The starting design was an 88-residue minibinder that laid two helices against its target, the bacterial endolytic peptidoglycan transglycosylase RlpA.

Target sequence: MRIALTLLASLLLGACASQDVVDPQGYRAEGQASWYGAKHHGRKTASGERFDQNALTAAHRQLPFGTRVKVTNLRNGKQVAVRINDRGPYSRGRLIDVSRAAAEQLDMLRQGVAPVRIEALDD

Starting design: GIRSQIRLIEMEIAMKEEVKAIKAEAERELAEAKRAGASKEEIEEIEDHIDMLQKNIETNEDRLEIFFRNLRELIEMYLRGGGPELLE

All complexes here were modelled, so structures and binding outcomes are predictions, not measurements.

On binder helix 1, E12 and E18 formed salt bridges with target R94 and R92, while M15 and V19 rested on target S91. Helix 2 met the same loop, with M52 and L53 against target Y90, and N56 and N60 hydrogen-bonded to target S91. Binder K55, E58 and D62 paired with target D86, R43 and K39, respectively. Farther along, binder R63, I66 and F67 covered the patch formed by target W35, G112 and V113, and binder N70 hydrogen-bonded to the backbone of target R110.

## Step 1: E25K, M52L

The E25K/M52L variant was predicted to bind far more tightly than the starting design, and became the running best. Binder position 25 had no stable target contact before or after, and L52 lay against target R87 and Y90 just as methionine had. The less flexible leucine or the more positive net charge may have helped, but the contacts did not explain the gain.

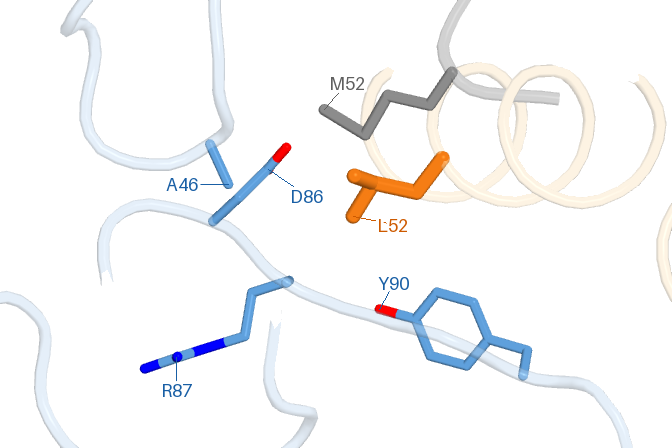
M52L beside target A46, D86, R87 and Y90, with the old side chain gray, the new one orange and target residues blue. The close-ups each come from a single predicted structure, whose polar contacts are dashed; only those that persist from model to model count as bonds in the text.

## Step 2: L52F, F67Y, E73Y

Following L52F, F67Y and E73Y, predicted binding was far weaker, and the mutations were dropped. The variant had no reliable placement on the target. In the running best, L52 had touched target R87 and Y90, F67 had covered target V113, and E73 had paired with target R110. Added bulk or the lost charge could have been responsible.

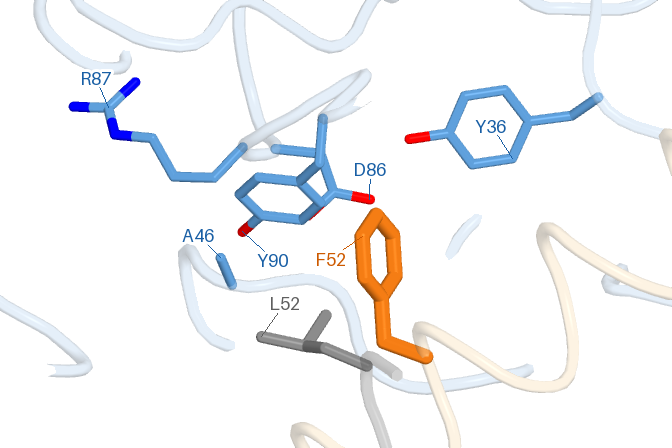
L52F with target A46, D86, R87 and Y90.

## Step 3: E29Y, E58S, E61Y

The E29Y, E58S and E61Y changes badly hurt predicted binding and were discarded. Of the three glutamates, only E58 had made a firm contact, a salt bridge to target R43, while E61 had grazed target K39. Serine cannot replace that bridge, a plausible cause, though the new complex was too uncertain to interpret.

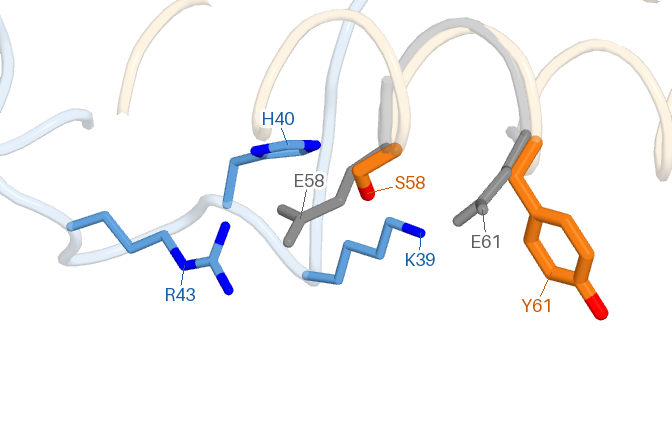
E58S and E61Y, overlaid on the earlier pose, with target K39, H40 and R43.

## Step 4: V19H, L52K, N60L

Together, V19H, L52K and N60L were a large downgrade to predicted binding and were not kept. No dependable pose emerged. Binder V19 and N60 had both met target S91, so that contact was altered from both helices at once. Lysine at 52 may also have been repelled by target R87.

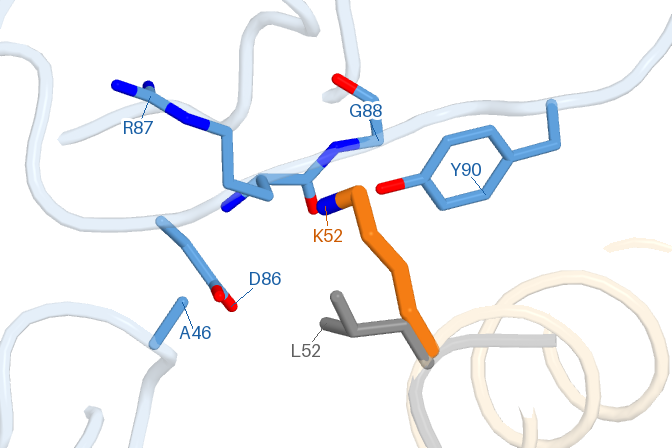
L52K, overlaid on the earlier pose, with target D86, R87 and Y90.

## Step 5: E12Y, L53R, E73S

The E12Y/L53R/E73S variant was expected to bind far less tightly than the running best, which stood. Its position on the target was unresolved. The mutations removed the acidic partners of target R94 and R110 and put a charge where leucine had lain against target Y90, any of which could have been costly.

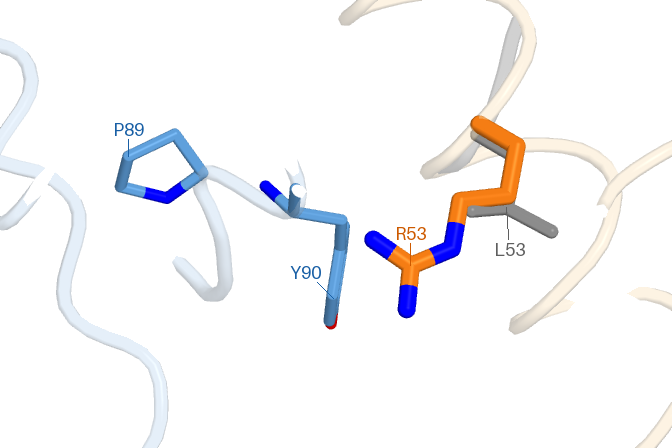
L53R, overlaid on the earlier pose, with target P89 and Y90.

## Step 6: H49F, N56D, N60H

Following H49F, N56D and N60H, the binder was predicted to bind far more strongly, and all three joined the running best. F49 kept histidine's contact with target Y90 and also reached target C16, as might suit a larger, nonpolar ring. D56 retained a hydrogen bond to the target Y90 backbone and settled against target P89, but lost its bonds to target S91 and sat near the like-charged target D97. H60 gave up a hydrogen bond too, only brushing target S91 and R94.

Elsewhere, binder M15 gained contact with target G93, and E18 with target S91 and the R92 backbone. Binder L52 left target R87 and Y90, and R63 lost its bond to the target G112 backbone. Better packing at F49 and along helix 1 may have outweighed the losses, but no single mutation could be credited.

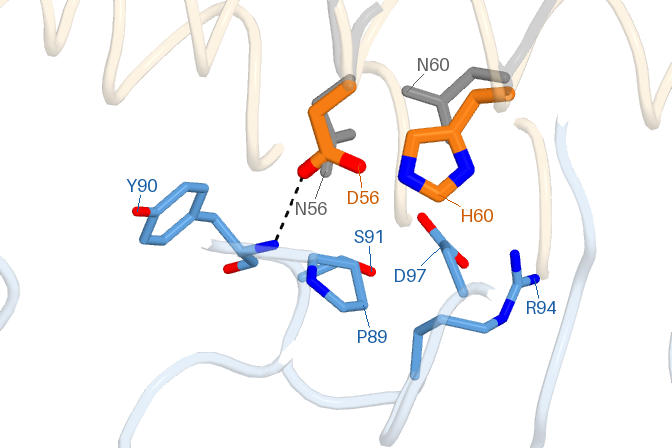
N56D and N60H with target P89, Y90, S91, R94 and D97.

## Step 7: L8E, E29D, I66K

The L8E, E29D and I66K changes sharply hurt predicted binding and were dropped. Binder L8 had covered target V113, I66 had covered target W35 and G112, and E29 had no regular partner. Charges probably suited this largely nonpolar patch poorly, although there was no trustworthy pose to confirm it.

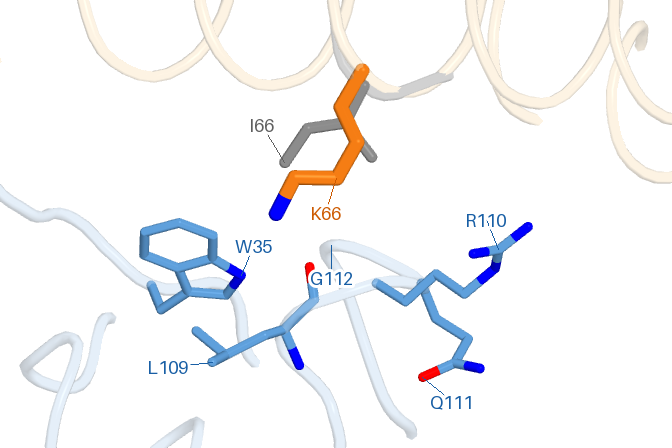
I66K, overlaid on the earlier pose, with target W35, R110 and G112.

## Step 8: E18R, E58L, F67V

E18R, E58L and F67V amounted to a major downgrade in modelled binding, leaving the running best unchanged. Binder R18 placed a positive charge beside target R92, where glutamate had formed a salt bridge. L58 lost the bridge to target R43, and the smaller V67 no longer covered target V113. A few new contacts elsewhere apparently could not compensate.

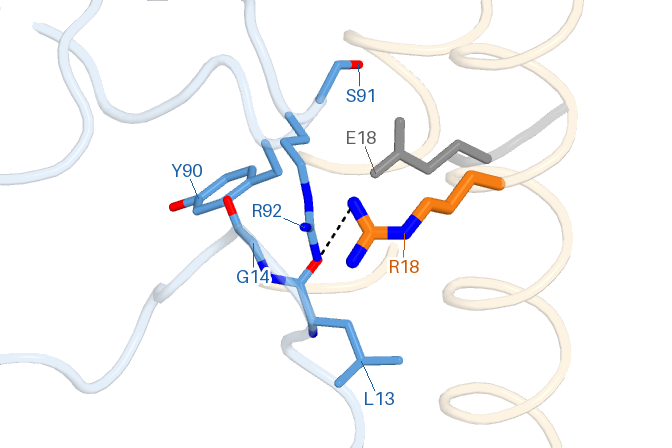
E18R with target Y90, S91 and R92.

## Step 9: E12Q, N70Y

The E12Q/N70Y variant was predicted to bind much less tightly than the running best and was set aside. Glutamine kept the size of binder E12 but lost its charge and its bridge to target R94, which paired with binder D56 instead. Y70 leaned on target R110 without asparagine's backbone hydrogen bond. The replacement contacts seemed to be poor substitutes.

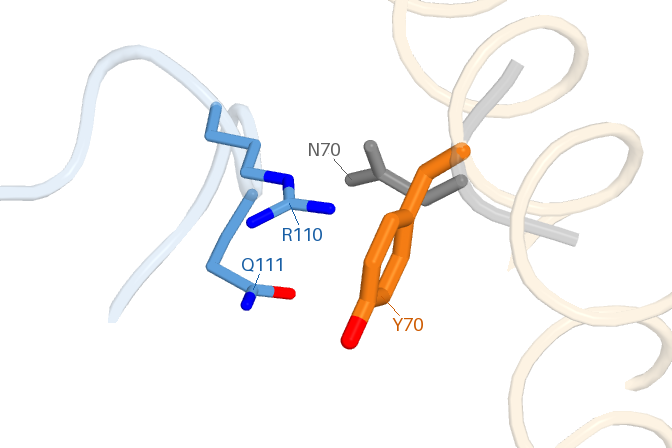
N70Y with target R110 and Q111.

## Step 10: I66V, N70W

After I66V and N70W, computed binding was far weaker, and neither was kept. Binder V66, one carbon smaller, lost target W35 and G112, while the bulky W70 made no lasting contact in place of the bond to target R110. The bridge from binder E73 to that arginine also disappeared, suggesting that this end of helix 2 had loosened.

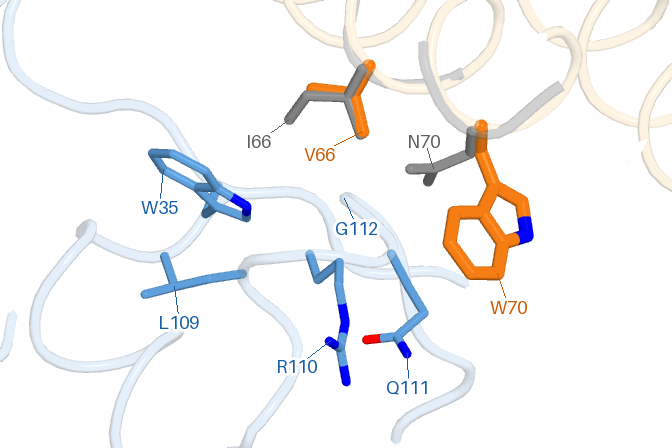
I66V and N70W with target W35, R110, Q111 and G112.

## Step 11: E12V, A26L, F67Y

The E12V, A26L and F67Y changes greatly hurt predicted binding and were discarded. The variant could not be placed with confidence. Binder A26 had made no consistent contact, so likelier causes were the lost bridge to target R94 and the polar hydroxyl added to the ring that had covered target V113.

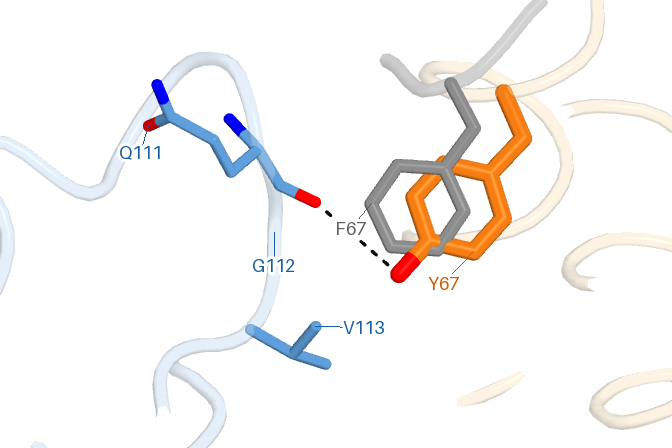
F67Y with target Q111, G112 and V113.

## Step 12: E18V, K55L, H60Q

E18V, K55L and H60Q were a steep downgrade to expected binding, and the running best stood. V18 lost all of glutamate's contacts with target S91 and R92. L55 still lay against target H40 but could not pair with target D86. Q60 gained a hydrogen bond to target S91, apparently too little to offset the missing salt bridges.

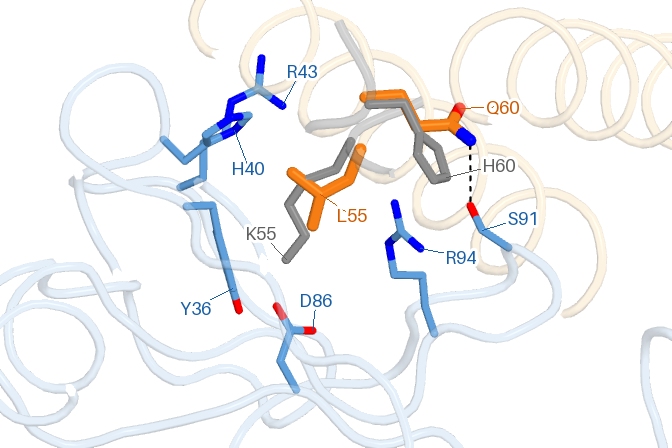
K55L and H60Q with target H40, D86, S91 and R94.

## Step 13: L52D, R63M

The L52D/R63M variant was predicted to bind about as tightly as the running best and did not replace it. M63 lost the hydrogen bond to the target W35 backbone but still covered target S34, W35 and G112, suggesting that arginine's long chain mattered more than its charge. D52 traded target A46 for Y90 and sat near the like-charged target D86. The two mutations could also have offset each other.

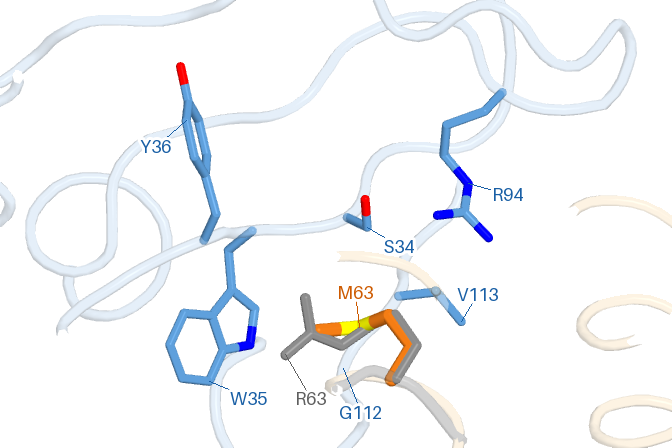
R63M with target S34, W35 and G112.

## Step 14: E29L, K55R

Following E29L and K55R, modelled binding was about as strong as before, and neither was carried forward. R55 preserved lysine's contact with target H40 and bridge to target D86, consistent with either long, basic side chain fitting there. It added a bond to the target R87 backbone, and binder L29 reached target L8 and A9, without evident net benefit.

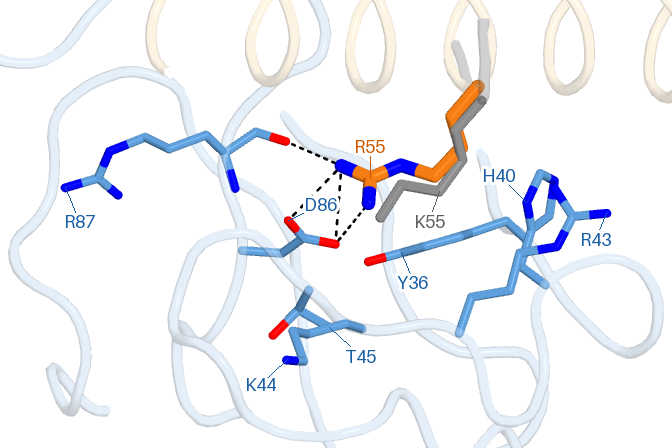
K55R with target H40, D86 and R87.

## Step 15: M15D, E65G, N70E

The M15D, E65G and N70E changes severely hurt predicted binding and were dropped. D15 gained a bridge to target R94 but lost contact with target G93. G65 gave up a bridge to target K39, and E70 lost the backbone bond to target R110. Glycine may also have destabilized helix 2.

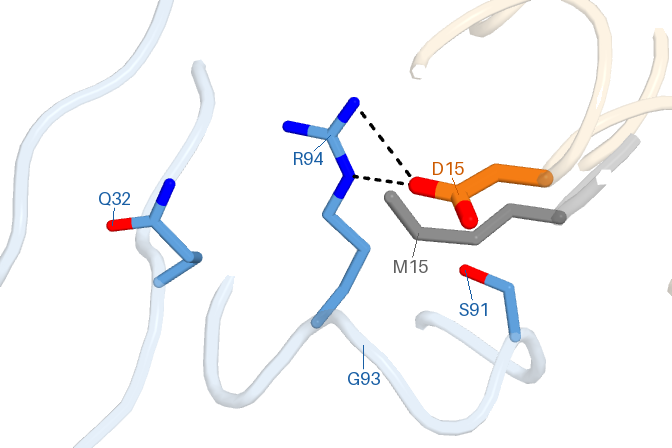
M15D with target S91, G93 and R94.

## Step 16: E12Y, E29I, E65Y

E12Y, E29I and E65Y were a downgrade to predicted binding and were not kept. Binder Y12 spread over target Q32, R94 and V113, hydrogen-bonding to the glutamine, and I29 reached target A9 and L12. Y65 found no stable partner. The added packing seemed not to repay the loss of the glutamate bridges to target R94 and K39.

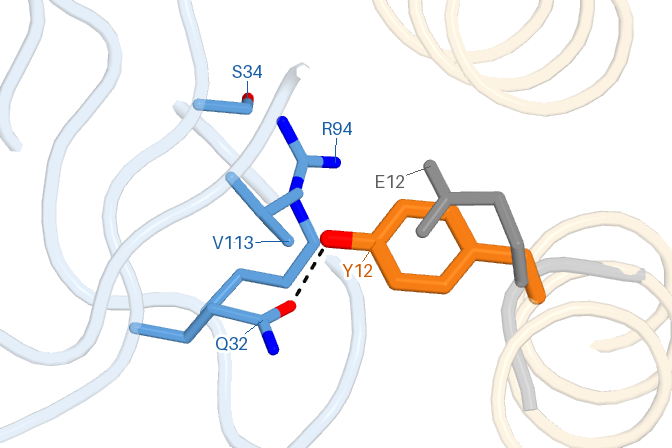
E12Y with target Q32, R94 and V113.

## Step 17: V19D, K25I

The V19D/K25I variant was expected to bind less tightly than the running best and was discarded. D19 hydrogen-bonded to target S91 where valine had packed, and I25 rested on target A9 where lysine had only grazed target L12. Binder M15 lost target G93, and E18 lost target S91 and the R92 backbone, so helix 1 may have sat less snugly.

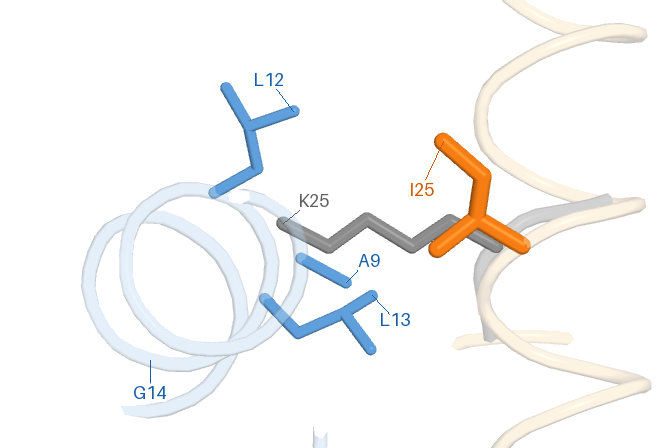
K25I with target A9, L12, L13 and G14.

## The final design and what the target wants

The best design overall came from step 6. It carried E25K, H49F, M52L, N56D and N60H, and was predicted to bind far better than the start, with a confidently modelled interface.

Final design: GIRSQIRLIEMEIAMKEEVKAIKAKAERELAEAKRAGASKEEIEEIEDFIDLLQKDIETHEDRLEIFFRNLRELIEMYLRGGGPELLE

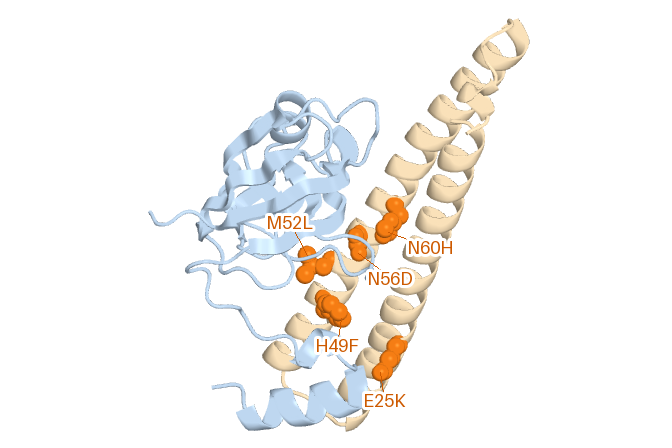
The final complex, with the target pale blue, the binder pale orange and side chains that differ from the start as orange spheres.

Every step combined mutations, so preferences at single positions are inferences. The predictions favored acidic binder residues at 12, 18, 58, 65 and 73, facing target R94, R92, R43, K39 and R110, and lysine or arginine at 55, facing target D86. They favored nonpolar packing from binder F49 and L53 on target Y90, M15 and V19 on target S91, and L8, I66 and F67 on the target's W35, G112 and V113 patch. Binder D56 and H60 did well alongside F49, and asparagine at 70 suited the target R110 backbone. Binder positions 52 and 63 tolerated aspartate and methionine together.

The predictions disfavored charging or shrinking the nonpolar side chains on the W35 and V113 patch, putting large aromatics at binder position 70, and trading the binder's salt bridges for extra packing or hydrogen bonds.